# Shaping a nanobody against hydroxypyruvate isomerase

A proline sits at the heart of this site, on a strand between a phenylalanine and a glycine, with a helix nearby. The target is hydroxypyruvate isomerase from Puniceispirillum, possibly a single domain of it, and the binder is a nanobody.

Target sequence: MKAVYIFMASLWLVIMPHHVSASNLDAVTKAQLQTTMITFLEEAADEAGAFGVIERDTGVRVAVFPGAIHPRIIPYGTDYFLCIEMFDAAGKKYEADFLVRNGTNGWMVVDVMMNQRDLLRKAIANSGS

Starting nanobody: QVQLVESGGGLVQAGGSLRLSCAASGFIFSKSYLYWYRQAPGKEREWVAAIISSGGYTRYADSVKGRFTISRDNAKNTVYLQMNSLKPEDTAVYYCNVFGRTLSGTAAQYWGQGTQVTVSA

Predicted starting complex, target first:
């Protein structure tokens, strides 16, 4: 009997069913974006499972592996930035930012920024203007 | 439904060994990237070891190379961390992380609850 009235919480769900924020994508769209990034990494990986990048400061090609996905997805016009940690073979952490676009044939990665957090911040600031 | 359950932590003397296990369900396990992370008190969570998806290739943080071995058993949907020659510096909560496709085909990443490893001098 009392357990039936614990969904008095259902009254409170009716009051605020939706609430809007810049980071509040629906679950289906979030899953589609993350799947797009992971599929790109799977297809780009060599036999060792590494994704090759050229480190901007040194010009050296570095083999990196995906790590923790950052939960925040950042709108950029009609595109989205997805952020993920990556690691080299020594365990050095890189921040990777993937620009994902809904193209003619579905979602696709259109840009990758490795350890370019300053550039990401500039891009976000300019899209707000 | 995705579930990650770590086990095998405990108290061990320096120089000893432990084997951690992480049972994963709800993923296409054979194609998932599998990781161990650890977090010591007052420190950031750090990567320890990876076993990379389709190739079965392993990678280790420099601090654990030669002492720790990551492995997977696809039949049991389980990832392992064999920890040998343990040092007090290895004291931490160890976390399993699975990065891959769920059984519905959606790509996702999940963390376990962690298992405590304490290495006494």
């Amino acid at each position: 009997m009392k357990a039936v009235y614990i969904f008095m919480a259902s009254l409170w769900l009716v009051i605020m069913p939706h609430h809007v924020s810049a980071s509040n994508l629906d679950a289906v769209t979030k899953a589609q974006l993350q799947t797009t990034m992971i599929t790109f990494l799977e297809e780009a990986a060599d036999e060792a499972g590494a994704f090759g990048v050229i480190e901007r400061d040194t010009g050296v090609r570095v083999a990196v592996f995906p790590g923790a996905i950052h939960p925040r997805i950042i709108p950029y016009g009609t595109d989205y930035f997805l952020c993920i940690e990556m690691f080299d073979a020594a365990g050095k952490k890189y921040e990777a930012d993937f620009l994902v676009r809904n193209g003619t044939n579905g979602w696709m990665v259109v840009d990758v920024m490795m350890n370019q957090r300053d550039l990401l911040r500039k891009a976000i600031a300019n899209s707000g203007s | 439904q995705v579930q990650l359950v770590e086990s095998g932590g405990g108290l061990v003397q320096a120089g000893g060994s432990l084997r951690l296990s992480c049972a994963a369900s709800g993923f296409i396990f054979s194609k998932s990237y599998l990781y161990w992370y650890r977090q010591a008190p007052g420190k950031e969570r750090e990567w320890v070891a990876a076993i990379i998806s389709s190739g079965g290739y392993t990678r280790y943080a420099d601090s654990v190379k030669g002492r720790f071995t990551i492995s997977r058993d696809n039949a049991k949907n389980t990832v392992y961390l064999q920890m040998n020659s343990l040092k007090p510096e290895d004291t931490a909560v160890y976390y399993c992380n699975v990065f891959g496709r769920t059984l519905s085909g959606t790509a996702a990443q999940y963390w376990g609850q962690g298992t405590q490893v304490t290495v006494s001098a």

All structures and effects on binding here are computed by a model rather than measured. Each step makes one or more swaps in the template, the best binder so far. Numbering runs sequentially along each chain, not by an antibody scheme.

## Step 1: Y35H

In CDR1, binder Tyr35 hydrogen-bonds to the backbone of target Pro66 and rests against Gly67. Would you regret ordering Y35H?

Result: No, predicted binding improves, and Y35H enters the template. His35 keeps the same contacts, while binder Trp111 now meets target Ala68. The smaller ring may preserve the hydrogen bond while letting the nearby framework settle closer.

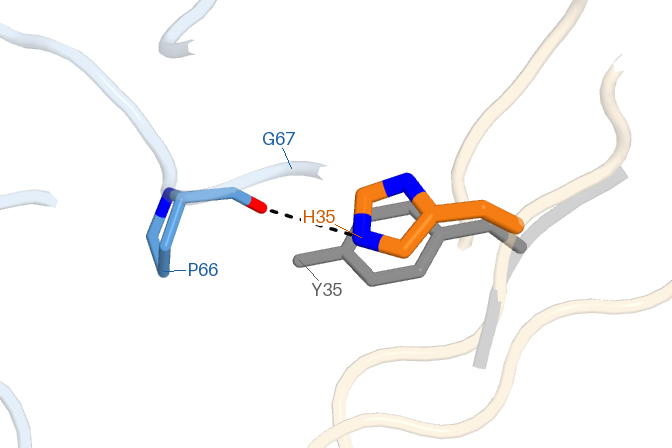
Y35H beside target Pro66 and Gly67, with the old side chain gray, the new one orange and target residues blue. In every panel, a dashed line is a polar contact in that particular model; some don't hold up in repeat predictions, and the text doesn't count them.

## Step 2: R59K

Binder Arg59, in CDR2, lies against target Phe65 and Ala89. Is R59K an upgrade over the template?

Result: No, it is a predicted downgrade and is dropped. Lys59 touches only Phe65, and the binder shifts. Binder Tyr33 loses its hold on target Gly49, and binder Lys65 loses its hydrogen bond to the backbone of target Ala90. Since the charge is unchanged, side-chain shape probably matters here.

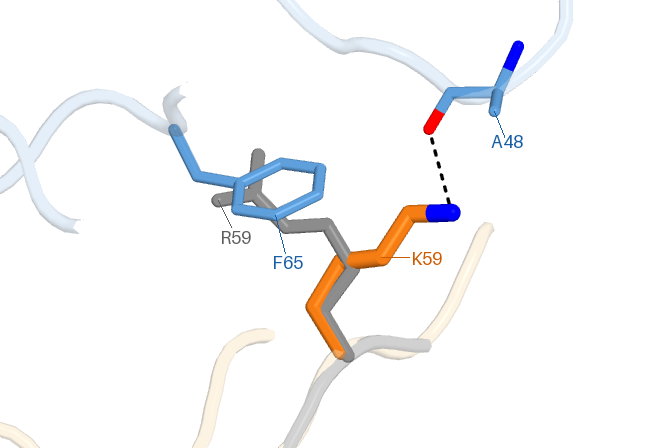
R59K near target Ala48 and Phe65, with the old binder overlaid on the new pose.

## Step 3: Y57F, G100Q, R101H and Q109S

Binder Tyr57 in CDR2 grazes target Ala48. In CDR3, Gly100 grazes target Glu42, Arg101 forms a salt bridge with Glu42 and a hydrogen bond with target Thr39, and Gln109 lies against target Ile69, bonding to its backbone. What do these swaps do to the interaction?

Result: They are predicted to loosen it greatly, so the template stands. The model cannot place this binder reliably, leaving no new contacts to read. Shortening the polar side chains at 101 and 109 may contribute, but no swap can be singled out.

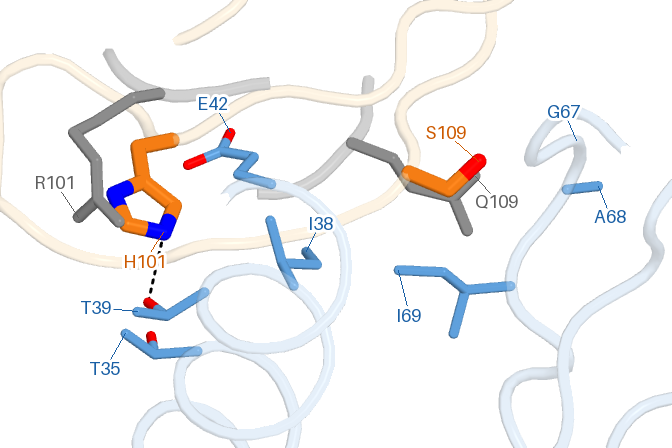
R101H and Q109S with target residues including Thr39, Glu42 and Ile69.

## Step 4: A107L

In CDR3, binder Ala107 nestles against Thr35 and Ile38 on the target helix, and its backbone hydrogen-bonds to Thr35. Can the A107L variant out-bind the template?

Result: No, it is predicted to fall short, and alanine stays. Leu107 touches Ile38 but loses Thr35, and binder Arg101 loses its bond to target Thr39. The extra bulk probably pushes the loop off the helix.

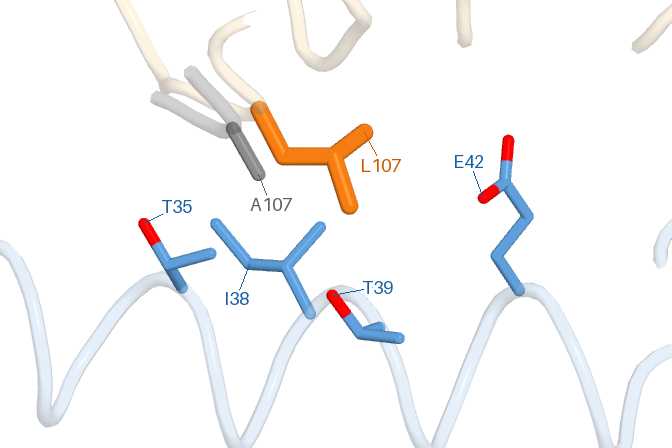
A107L beside target Thr35, Ile38, Thr39 and Glu42.

## Step 5: R59I

Assume R59I is introduced, replacing the binder arginine that leans on target Phe65 and Ala89. Is binding predicted to drop?

Result: No, it is predicted to rise, and R59I is carried forward. Ile59 contacts target Phe87 and Ala89. A branched hydrocarbon likely suits this nonpolar patch better than a charged group. The gain comes even though binder Arg101 loses its bond to target Thr39 and binder Ala107 its packing against target Thr35.

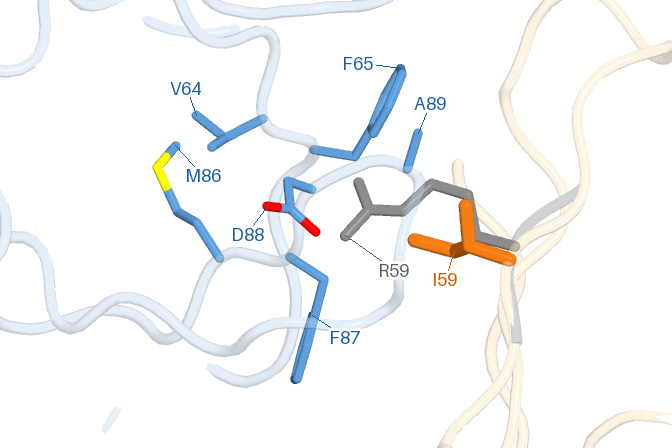
R59I with target residues including Phe65, Phe87 and Ala89.

## Step 6: A107V

Binder Ala107 now touches target Ile38 and retains its backbone hydrogen bond to target Thr35. Does A107V compromise binding?

Result: Yes, the model says it does, so the swap is set aside. Val107 reaches target Ile38 and Glu42, but the backbone bond disappears, and binder Phe99 parts from target Ile69. Even a modest increase in size seems to unsettle the loop.

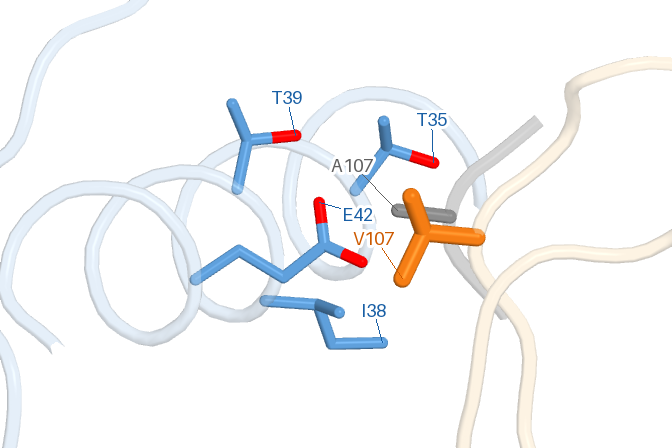
A107V beside target Thr35, Ile38, Thr39 and Glu42.

## Step 7: I59Y

Binder Ile59 sits against target Phe87 and Ala89. Is I59Y a swap you would regret ordering?

Result: Probably, as predicted binding gets worse, and Ile59 stays. Tyr59 hydrogen-bonds to the backbone of target Ala48 and touches Phe65 and Ala89, but not Phe87. Target Phe65 trades binder Tyr33 and Tyr57 for Trp47 and Ala50, and binder Lys65 loses its bond to target Ala90. The new hydrogen bond apparently cannot pay for this rearrangement.

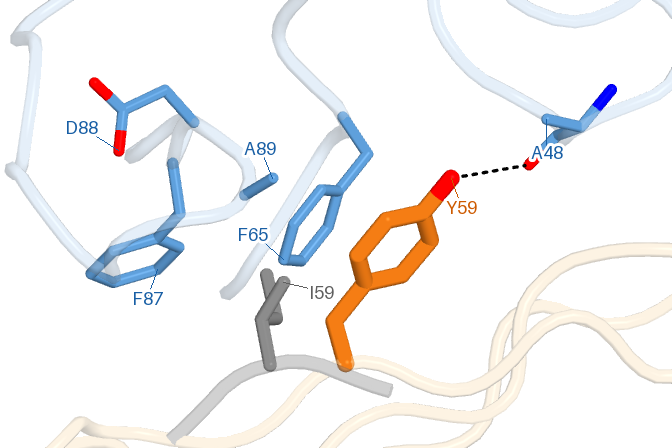
I59Y with target residues including Ala48, Phe65, Phe87 and Ala89.

## Step 8: R101K

Binder Arg101 forms a salt bridge with Glu42 on the target helix. Is R101K an upgrade?

Result: No, it is a downgrade in computed binding, and arginine remains. Lys101 only brushes Glu42. Arginine's longer reach and broad guanidinium group probably make a pairing that positive charge alone does not secure.

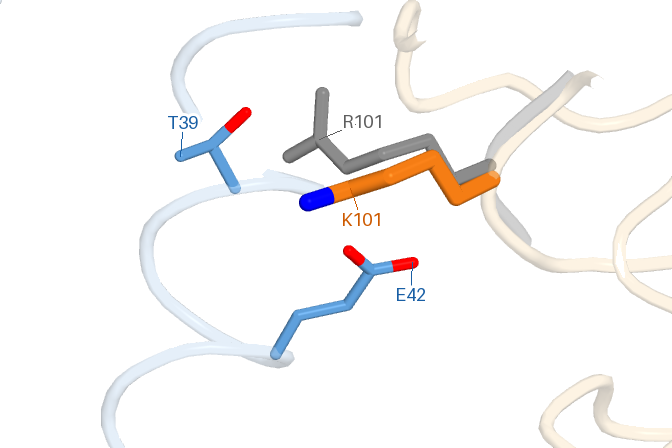
R101K beside target Thr39 and Glu42.

## Step 9: F99Y

In CDR3, binder Phe99 fits among target Ile38, Pro66, Ile69 and Ile84. What does F99Y do to the interaction?

Result: Nothing notable. The modelled interaction holds, and the template is unchanged. Tyr99 keeps Ile38 and Ile69 and bonds to the backbone of target Gly67, but leaves Pro66 and Ile84. Binder Arg101 regains target Thr39, while binder Tyr33 loses target Gly49 and Phe65. Gains and losses seem to cancel.

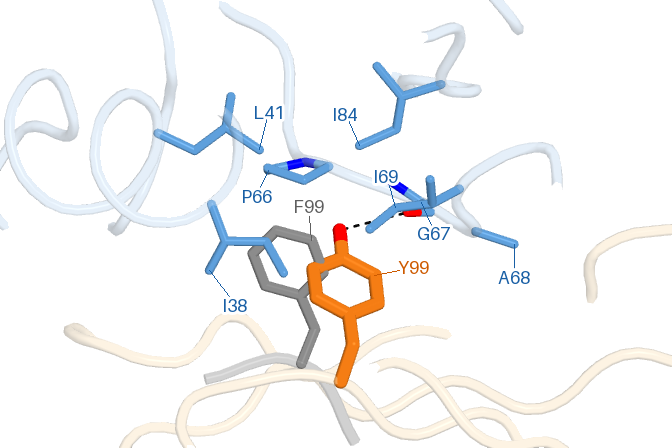
F99Y with target residues including Ile38, Pro66, Gly67 and Ile69.

## Step 10: F99L

Binder Phe99 still occupies the nonpolar cluster of target Ile38, Pro66, Ile69 and Ile84. Can the F99L variant out-bind the template?

Result: Yes, it is predicted to, and F99L is kept. Leu99 contacts just Ile38 and Ile69, but binder Arg101 recovers its bond to target Thr39 and binder Ala107 its packing against target Thr35. A smaller hydrophobic side chain may let CDR3 sit better along the helix.

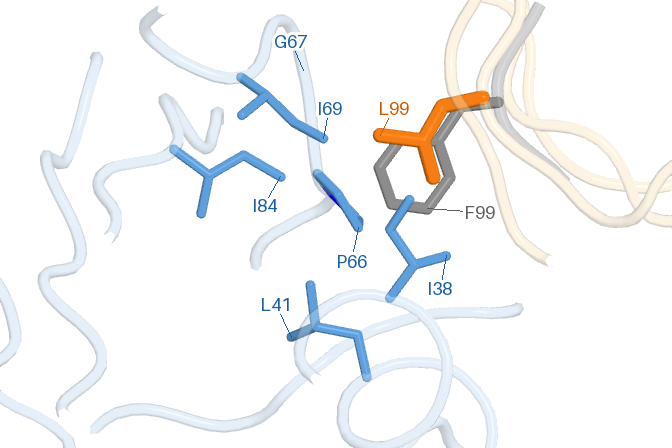
F99L with target residues including Ile38, Pro66, Ile69 and Ile84.

## Step 11: Y57I, I59R, T106S and A107P

In CDR2, binder Tyr57 touches target Phe65, and Ile59 meets target Phe65, Phe87 and Ala89. In CDR3, Thr106 skims target Thr35, while Ala107 bonds to Thr35 and lies against it and Ile38. With all these swaps introduced, is binding predicted to drop?

Result: Yes, it is predicted to drop steeply, and the set is discarded. Ile57 touches target Ala48, Arg59 misses Phe87, and Ser106 has no lasting contact. Pro107 keeps the packing but loses the hydrogen bond, plausibly because proline has no backbone NH. That loss and the reversal of step 5 may both contribute, though their shares are unknown.

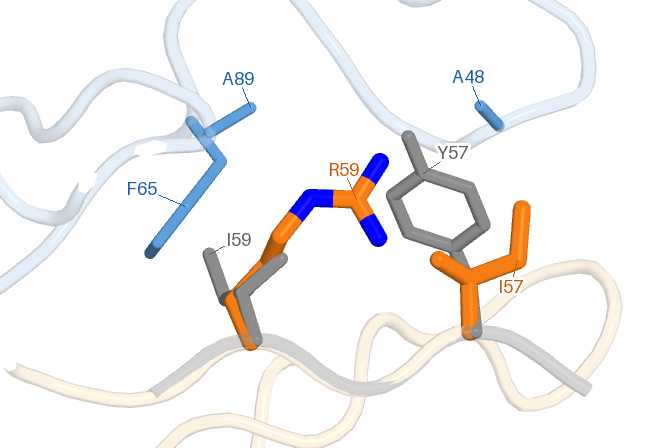
I59R and Y57I near target Ala48, Phe65 and Ala89, with the old binder overlaid on the new pose.

## Step 12: A107V

With Leu99 now in the template, binder Ala107 contacts target Thr35 and Ile38, its backbone bonded to Thr35. Does A107V compromise binding in this setting?

Result: Yes, expected binding suffers again, and Ala107 stays. This time valine keeps the same contacts, so they do not explain the result. Crowding is a possibility that would fit the earlier leucine and valine swaps here.

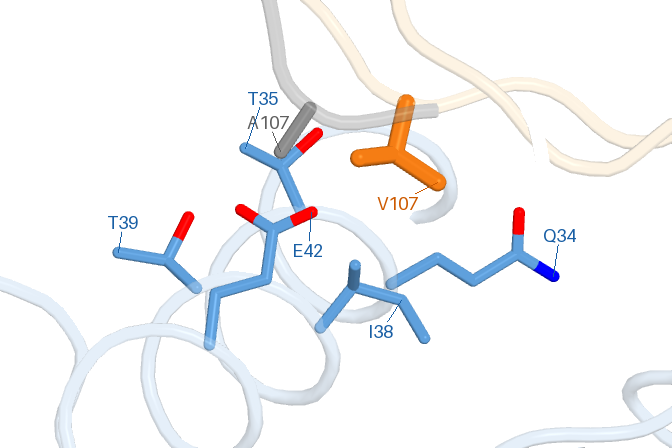
A107V with target residues including Gln34, Thr35 and Ile38.

## Step 13: G55D, Y57I, N97F and T106P

Binder Gly55 in CDR2 and Asn97 in CDR3 make no consistent target contact. Binder Tyr57 rests on target Phe65, and binder Thr106 skims target Thr35. Would you regret ordering these swaps together?

Result: No, predicted binding improves, and all join the template. Phe97 covers target Gly67 and Ala68, Pro106 settles on Thr35, Ile57 keeps Phe65, and Asp55 finds no steady partner. Binder His35 gains target Phe87, although some CDR3 contacts go, including the bond from Arg101 to target Thr39. Added nonpolar surface or a stiffer loop could be responsible, but no swap is isolated.

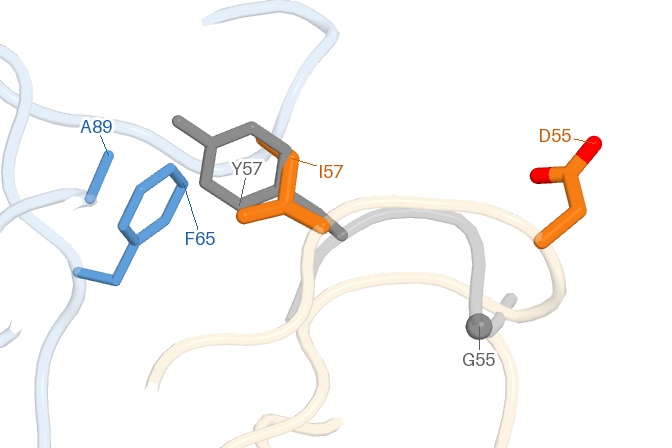
Y57I and G55D with target Phe65 and Ala89.

## Step 14: I57L

Binder Ile57 leans on target Phe65. Is I57L an upgrade over the template?

Result: No, it is a predicted sideways move, so Ile57 remains. Leu57 meets the same ring, suggesting that this contact cares little about where the side chain branches.

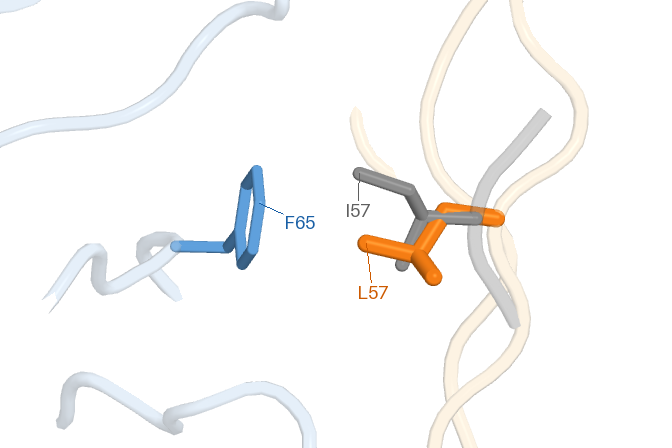
I57L beside target Phe65.

## Step 15: Y33L, L99Q, R101K and A108I

In CDR1, binder Tyr33 lies against target Gly49, Phe65 and Pro66, bonding to the Gly49 backbone. In CDR3, Leu99 meets target Ile38, Pro66 and Ile69, Arg101 pairs with target Glu42, and Ala108 grazes Ile38. What do these swaps do to the interaction?

Result: They loosen it sharply in the model, and none is kept. Leu33 retains only Pro66 and Gln99 only Ile38. Lys101 loses the salt bridge, Ile108 merely brushes the helix, and binder Ala107 loses its backbone bond to target Thr35. R101K is unfavorable alone in step 8, and a polar glutamine among nonpolar residues may add to the cost, but the effects cannot be separated.

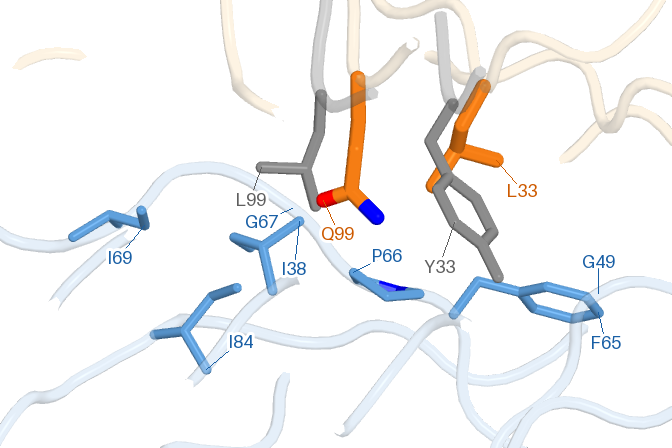
L99Q and Y33L with target residues including Ile38, Gly49, Phe65 and Pro66.

## What this target wants from a binder

The best design is the template from step 13, predicted to bind far better than the start. It carries Y35H, G55D, Y57I, R59I, N97F, F99L and T106P.

Final nanobody: QVQLVESGGGLVQAGGSLRLSCAASGFIFSKSYLHWYRQAPGKEREWVAAIISSDGITIYADSVKGRFTISRDNAKNTVYLQMNSLKPEDTAVYYCFVLGRTLSGPAAQYWGQGTQVTVSA

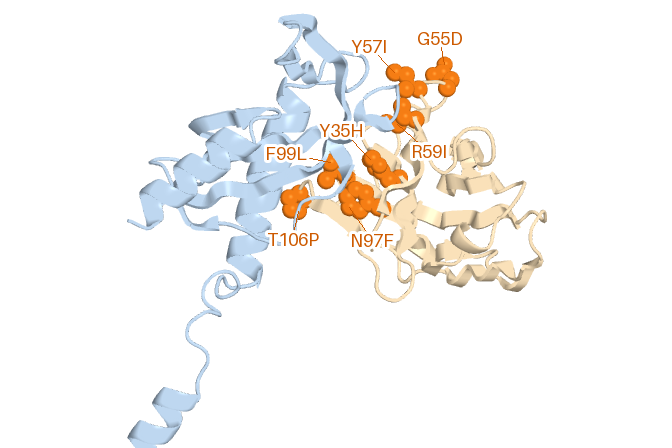
The final complex, with the target pale blue, the binder pale orange and side chains that differ from the start as orange spheres.

Along the target helix, the predictions favor a close-fitting CDR3: arginine at 101 to reach target Glu42, alanine at 107 with its backbone bonded to target Thr35, and leucine rather than an aromatic ring at 99, against target Ile38 and Ile69.

Across the strands, they favor aliphatic side chains in CDR2, with isoleucine at 59 against target Phe87 and Ala89, and isoleucine or leucine at 57 against target Phe65. Binder Tyr33, His35, Tyr37, Lys65 and Gln109 supply hydrogen bonds to the target backbone, with histidine preferred over tyrosine at 35. Binder Phe97 and Pro106 add packing, though their support comes only from a combined step.

The predictions argue against extra bulk at binder position 107, lysine at 101, and charged residues or tyrosine at 59. They favor swaps that preserve neighboring contacts over those that add a hydrogen bond at their expense.